Client: Which surface does this 79-residue minibinder cover on its target, a bacterial SUF system NifU family Fe-S cluster assembly protein?

Target: MDLDALYQDIILDHYKHPRNYGPIASEEVLMDEENPLCGDHIRLTAAVKDGVVQSVRFDGKGCAISMASSSMMTESVIDKPIEEARGVIRSFLASMRGDHPMDPEQAGDLIALEGVKKYPLRIKCATLGWHAIETALQKIAPHQ

Starting binder: SEAMRKISRLRFLLFILAQPVSDPEEIEMLEEEVEEFLREKRRIKRAVEATPEEERQFREIEREGERLLRETRRRKAAQ

This is the structural model for those sequences.
């Protein structure tokens, strides 16, 4: 079994078929993250209903890593109680900082991003959407 | 084989490194990362025994890495 080939295929699948991706009306945008010197740009909207992350949608453009990571993020947080979603976000960001390896039983497709940690430049790509959802959830449901 | 596992690893790392970069600061970091990638590829190639097909794949990886390095240096010089 060749895990590195599998990880690349997982990233490419999310890049080519991003989940929860599509145009967001300007009035619906909660987060608009971009680097003013480059082209990575993500816009995001989310909804919480009855304490559960009901939806997350994103659009924009970026490298395969930023797009795939954002796609994986939406699957990781949708349908979770908001505090569990915050926990998932904190754990992913901490892992990308190097605080712990990802747990293979809990990571799902996120395990494909483990190799990204080798290159600090690509950590920025992988975390863009996760910082966006972290801030979006704080806007929607500050404390509680 | 060990050579094939190393080839797959190198291709994955090259795929990660080859993603677009627009930020001038990121371009400088990219140059350093691609240089280290090429050094690591050379170490790996020297350490494994490879079939003719595997040798061709190592050459393809090196060609692509060297092209990426040249492109990165041109962009760095332009900032």
């Amino acid at each position: 079994m060749d895990l590195d080939a599998l990880y690349q295929d997982i990233i490419l699948d999310h890049y080519k078929h991003p989940r929860n991706y599509g145009p967001i009306a300007s009035e619906e945008v909660l987060m608009d993250e971009e680097n003013p010197l480059c082209g990575d740009h993500i816009r995001l909207t989310a909804a919480v209903k009855d304490g559960v992350v009901q939806s997350v949608r994103f659009d924009g453009k970026g490298c395969a890593i930023s797009m795939a990571s954002s796609s994986m993020m939406t699957e990781s947080v949708i349908d979770k109680p908001i505090e569990e979603a915050r926990g998932v976000i904190r754990s992913f960001l901490a892992s990308m900082r190097g605080d712990h390896p990802m747990d293979p039983e809990q990571a799902g497709d996120l395990i494909a991003l483990e190799g990204v940690k080798k290159y600090p430049l690509r950590i920025k790509c992988a975390t863009l959407g996760w910082h966006a959802i972290e801030t979006a959830l704080q806007k929607i449901a500050p404390h509680q | 084989s060990e050579a094939m596992r190393k080839i797959s690893r190198l291709r994955f790392l090259l795929f990660i490194l080859a993603q677009p970069v627009s930020d001038p600061e990121e371009i400088e970091m990219l140059e350093e990362e691609v240089e280290e990638f090429l050094r690591e590829k050379r170490r790996i190639k020297r350490a494994v025994e490879a079939t003719p097909e595997e040798e061709r794949q190592f050459r393809e990886i090196e060609r692509e890495g060297e092209r990426l390095l040249r492109e990165t240096r041109r962009r760095k010089a332009a900032q």

Consultant: The binder's first helix lies across target helices bearing D4 to L12, I65 and G115 to R122. Its next loop runs past target P36 to G39, and its second helix covers target Y119 and L121. The complexes are computer models, and every binding outcome is predicted from them rather than measured.

Client: How does F15Y, in the first helix, fare?

Consultant: It is predicted to be severely damaging. Binder F15 rests against target Q8, I11 and L12, whereas the tyrosine candidate cannot be placed reliably. The added hydroxyl may be hard to accommodate on this largely nonpolar patch. The starting binder remains the current lead.

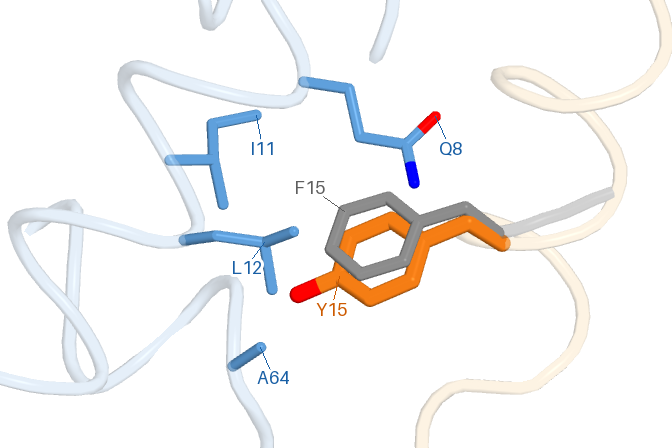
F15Y overlaid on the earlier pose, with the old side chain gray, the new one orange and target Q8, I11, L12 and A64 blue. Throughout, dashed lines are the polar contacts of just the one model drawn; the text goes by what most predictions agree on, which may be fewer bonds.

Client: What about F12R with L17F, in the same helix?

Consultant: That candidate is expected to be a much weaker binder. Binder F12 covers target D4, Y7, Q8 and I11, while binder L17 touches target Y119 and hydrogen-bonds through its backbone to target R122. With both mutations, the binding mode is uncertain. Burying a charge or adding a bulky ring could be responsible, but their effects cannot be separated.

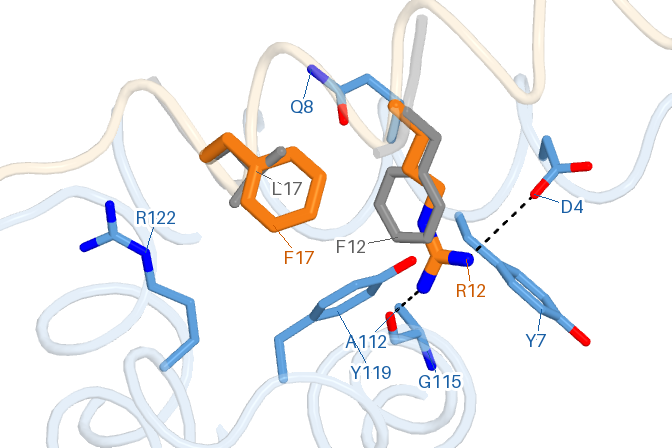
F12R and L17F, with target residues including Y7, Q8, Y119 and R122.

Client: And E33Q, in the second helix?

Consultant: It is predicted to be advantageous and enters the current lead. The glutamine keeps the glutamate's contact with target Y119 and adds target L121, although binder I16 loses target I65. A neutral amide probably sits more comfortably than a carboxylate beside these hydrophobic side chains.

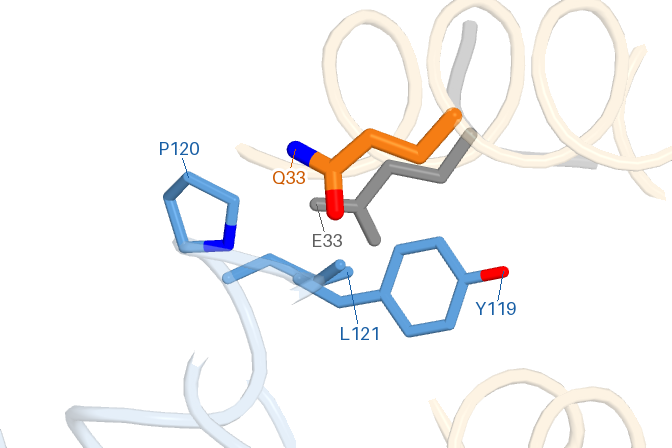
E33Q beside target Y119, P120 and L121.

Client: What does S22F do in the loop?

Consultant: This candidate is predicted to bind more weakly than the current lead. Binder S22 shares a backbone hydrogen bond with target L37, which phenylalanine exchanges for packing against target C38 and G39. Binder I16 regains target I65, but binder M29 loses target P120. The ring may prevent the two loops from pairing closely.

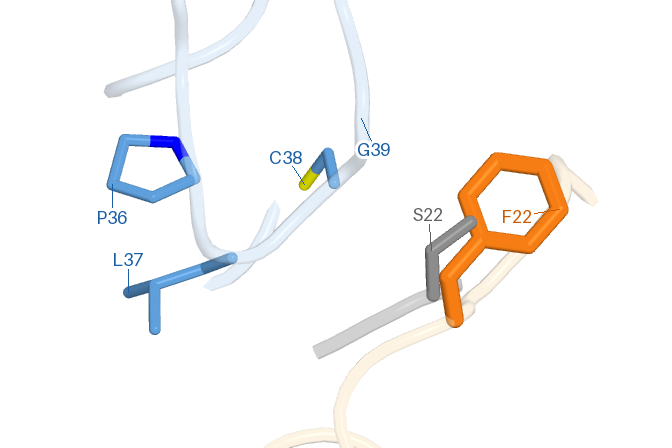
S22F beside target P36, L37, C38 and G39.

Client: How about S8R, in the first helix?

Consultant: The mutation is predicted to be damaging. Serine hydrogen-bonds to target D2, while arginine merely leans against it. Opposite charges do not guarantee a salt bridge, and the shorter side chain seems better positioned here.

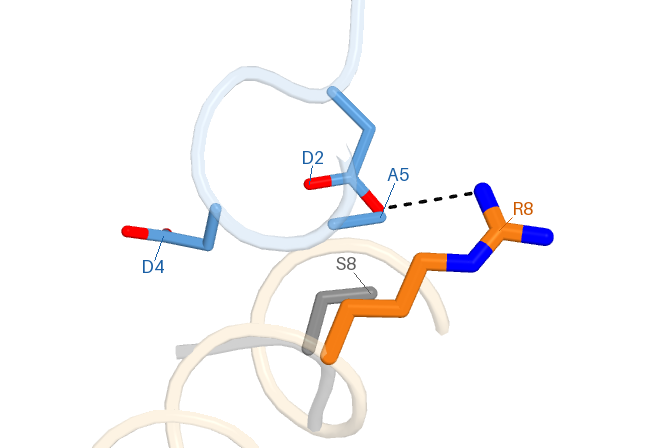
S8R with target D2, D4 and A5.

Client: What happens with F15Q?

Consultant: Expect a far weaker binder than the current lead. The phenylalanine's fit against target Q8, I11 and L12 gives way to a complex with no dependable arrangement. Taken with the tyrosine result, this suggests that the patch prefers a wholly nonpolar side chain.

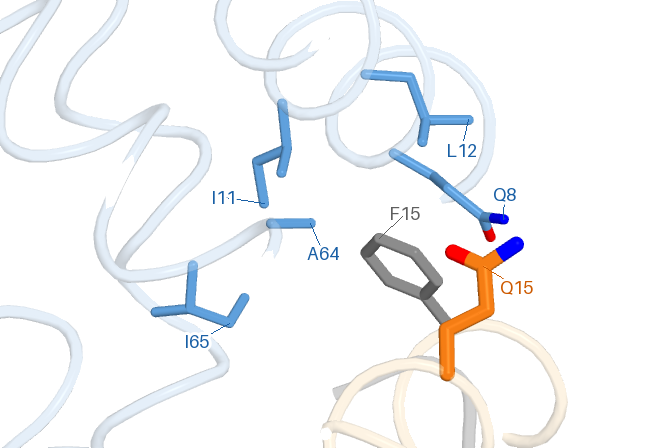
F15Q overlaid on the earlier pose, with target Q8, I11, L12, A64 and I65.

Client: And D23S, in the loop?

Consultant: This candidate is predicted to bind more tightly, so the current lead now carries D23S and E33Q. Aspartate pairs its backbone with target P36 and L37, whereas serine touches L37 and hydrogen-bonds to its backbone. Binder S22 loses its own bond to target L37, but binder V21 reaches target L121, and binder Q33 bonds to that leucine's backbone. A smaller, uncharged residue may let the loop and second helix settle better.

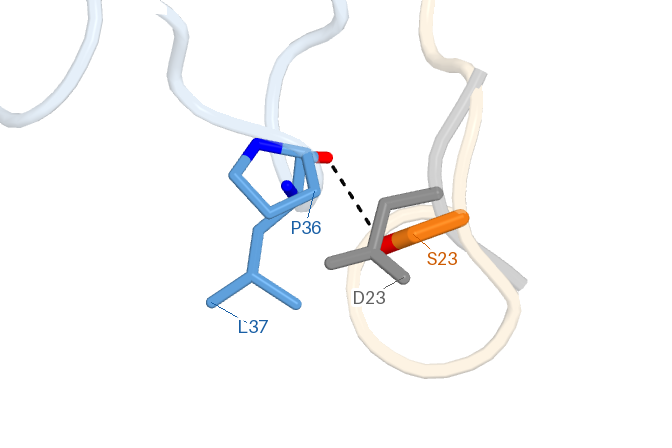
D23S beside target P36 and L37.

Client: What about M29G, in the second helix?

Consultant: It is predicted to be highly damaging. Methionine lies against target P120 and L121, while glycine makes no lasting contact, and binder Q33 loses its bond to target L121. Contacts gained elsewhere with target A64, I65 and Y119 apparently cannot compensate. Glycine removes hydrophobic cover and may also loosen the helix.

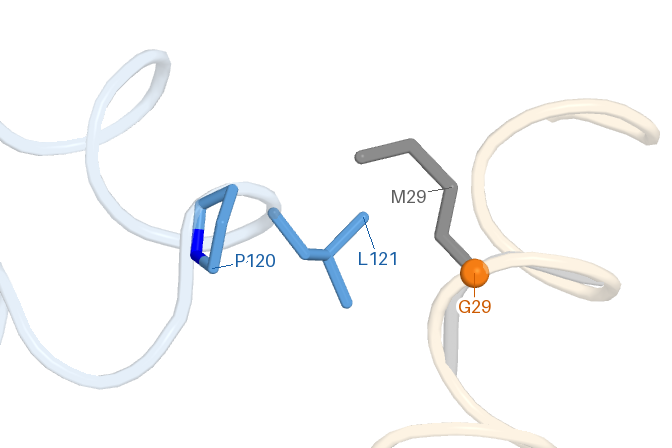
M29G with target P120 and L121.

Client: How does I16W, in the first helix, compare?

Consultant: The candidate is predicted to bind much more weakly. Isoleucine nestles against target G115, V116 and R122. Tryptophan keeps the backbone bond to target R122 and spreads onto target I11, I65, L113 and Y119, yet binder S23 and Q33 lose their hydrogen bonds to the target backbone. Its bulk may shift the binder, so touching more residues need not mean fitting better.

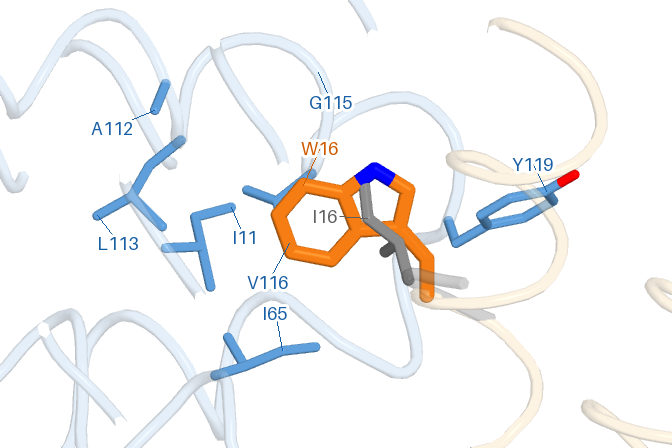
I16W among target residues including I11, I65, G115, V116 and Y119.

Client: What does the loop mutation S22I give?

Consultant: It is expected to give a weaker binder. In the current lead, S22 hydrogen-bonds to the backbone of target C38. Isoleucine only presses against target C38 and G39, while target L121 loses its contact with binder V21 and its bond to binder Q33. As with phenylalanine, nonpolar bulk seems a poor substitute for a hydrogen bond.

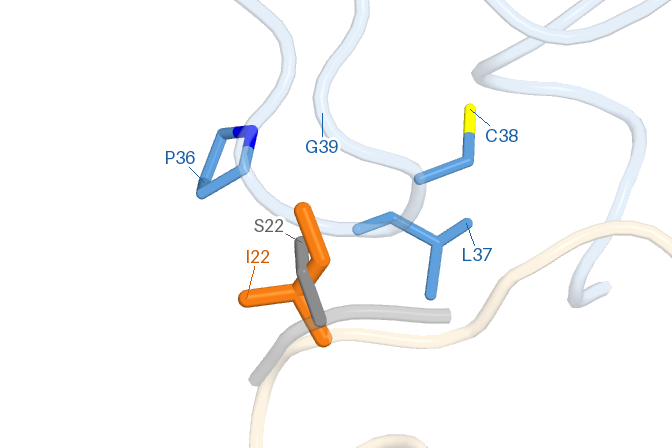
S22I beside target P36, L37, C38 and G39.

Client: And E40W, farther along the second helix?

Consultant: That is predicted to be tolerated, with essentially no change, so the current lead stands. A salt bridge to target K118 becomes a packing contact with the same lysine. The two may be of similar value, or this position may contribute little.

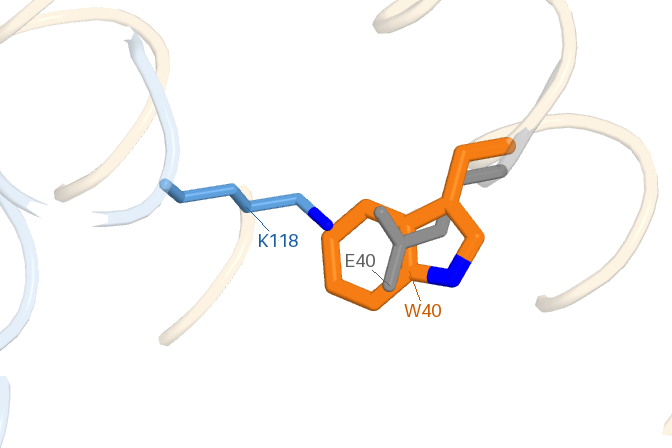
E40W with target K118.

Client: What if S23D is combined with E40L?

Consultant: Together they are predicted to be damaging. Binder D23 resumes backbone pairing with target P36 and L37, while binder L40 only grazes target K118, forfeiting the salt bridge. Binder E26 also loses target C38, and binder Q33 its bond to target L121. Reversing D23S could account for the decline, given the earlier comparison, and the leucine's share is unknown.

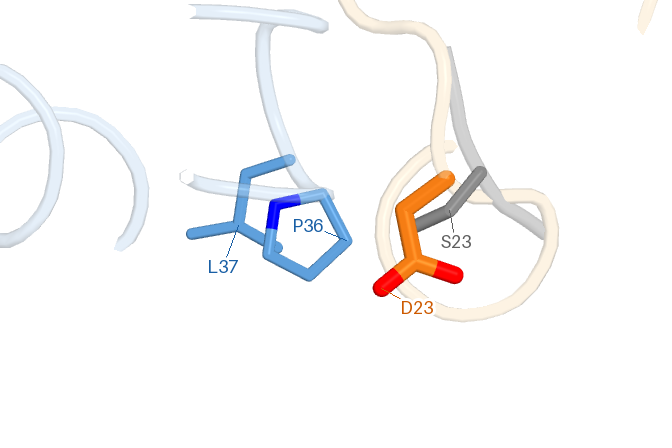
S23D beside target P36 and L37.

Client: How about L30K, in the second helix?

Consultant: This candidate is predicted to bind more weakly. Both side chains touch target L121, but lysine brings a positive charge close to target R122. Repulsion is the likely cost.

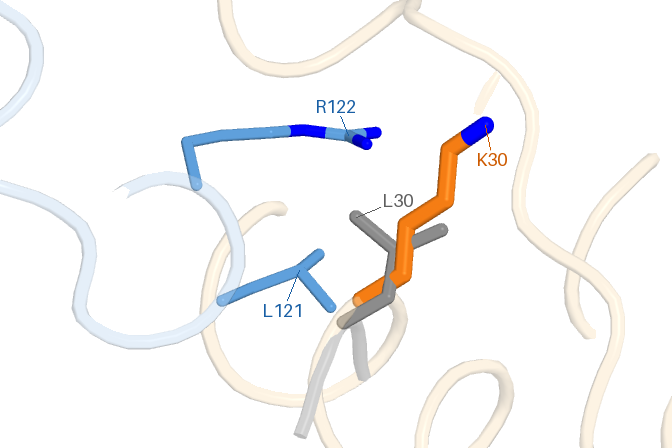
L30K with target L121 and R122.

Client: What about F12L in the first helix with E26G in the second?

Consultant: The candidate is expected to be a stronger binder and becomes the current lead. Binder L12 retains the phenylalanine's contacts with target D4, Y7 and Q8, but not I11. Binder E26 touches target L37, C38 and L121 and bonds to the C38 backbone, whereas glycine just brushes the two leucines. Binder S23 lets go of target L37, but binder L13 gains target G115, and binder I16 and Q19 gain target I65. Smaller side chains may let the first helix seat more closely, though neither mutation can be credited alone.

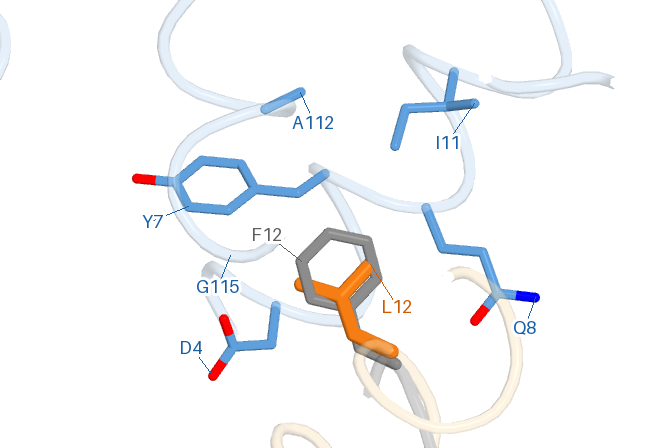
F12L with target residues including D4, Y7, Q8 and I11.

Client: And K41L, in the second helix?

Consultant: Predicted binding is about the same, so the mutation is tolerated but not carried forward. Neither side chain consistently reaches the target, which probably explains the indifference.

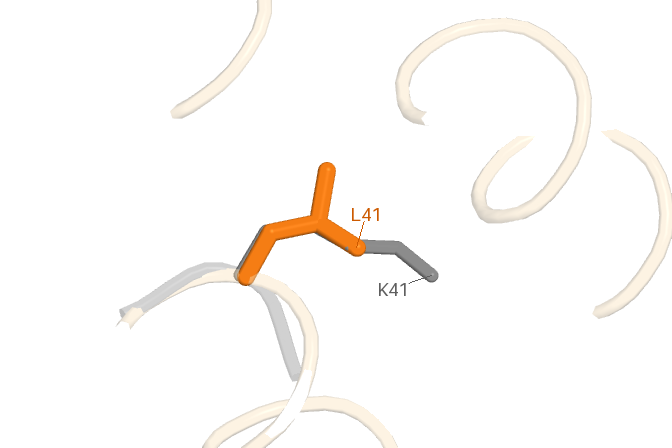
K41L, with no target residue near enough to be drawn.

Client: What does Q19P do in the loop?

Consultant: It is predicted to be tolerated, leaving the current lead in place. Proline keeps the glutamine's contacts with target C63 and R122, including the backbone bond to R122, but drops target I65 and the bond to target A64. Binder L13 loses target G115, and binder P20 and S22 lose bonds to target R122 and P36, respectively. The contacts do not explain why these losses cost so little.

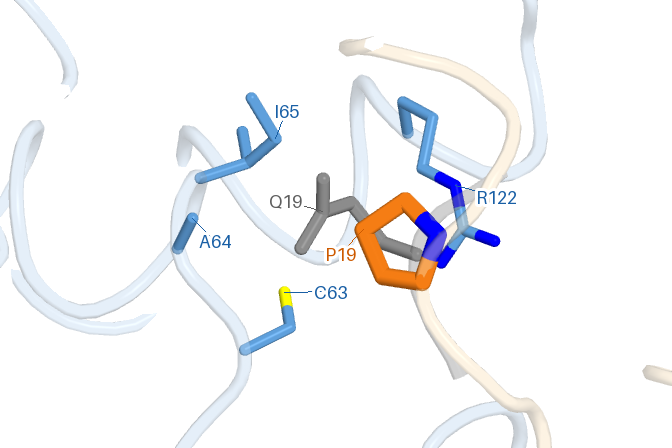
Q19P with target C63, A64, I65 and R122.

Client: Which candidate ranks highest overall?

Consultant: The one carrying F12L, D23S, E26G and E33Q. Its interface is modeled with confidence, and it is predicted to bind far more tightly than the starting binder.

Its sequence: SEAMRKISRLRLLLFILAQPVSSPEGIEMLEEQVEEFLREKRRIKRAVEATPEEERQFREIEREGERLLRETRRRKAAQ

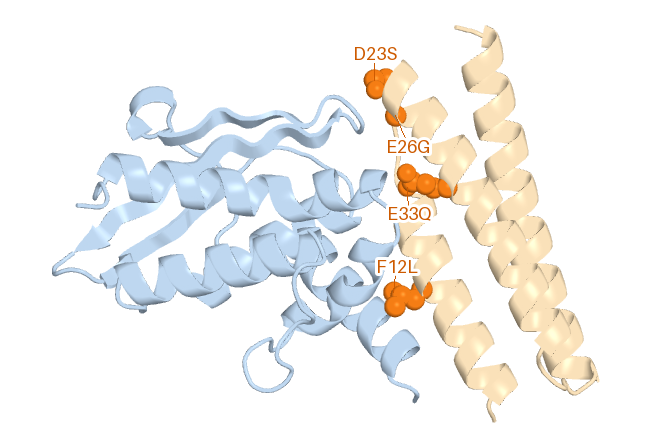
The whole final complex, with the target pale blue, the binder pale orange and side chains that differ from the start as orange spheres.

Client: So what does this target want from a binder?

Consultant: The predictions favor well-sized nonpolar side chains on both binder helices: F15 against target I11 and L12, I16 against target G115 and V116, L13 and L17 by target Y119, and M29 and L30 over target L121. Neutral Q33 suits the binder beside that patch, as does the pairing of L12 with G26. They also favor serines at binder positions 8, 22 and 23, hydrogen-bonding to target D2 and the backbone around target L37, while the binder backbone at the end of the first helix engages target R122. Binder positions 19, 40 and 41 each accept the single substitution tried.

On the binder, the predictions argue against polar groups at 15, tryptophan at 16, bulky hydrophobic residues at 22, glycine at 29, positive charges at 8 or 30, and F12R combined with L17F.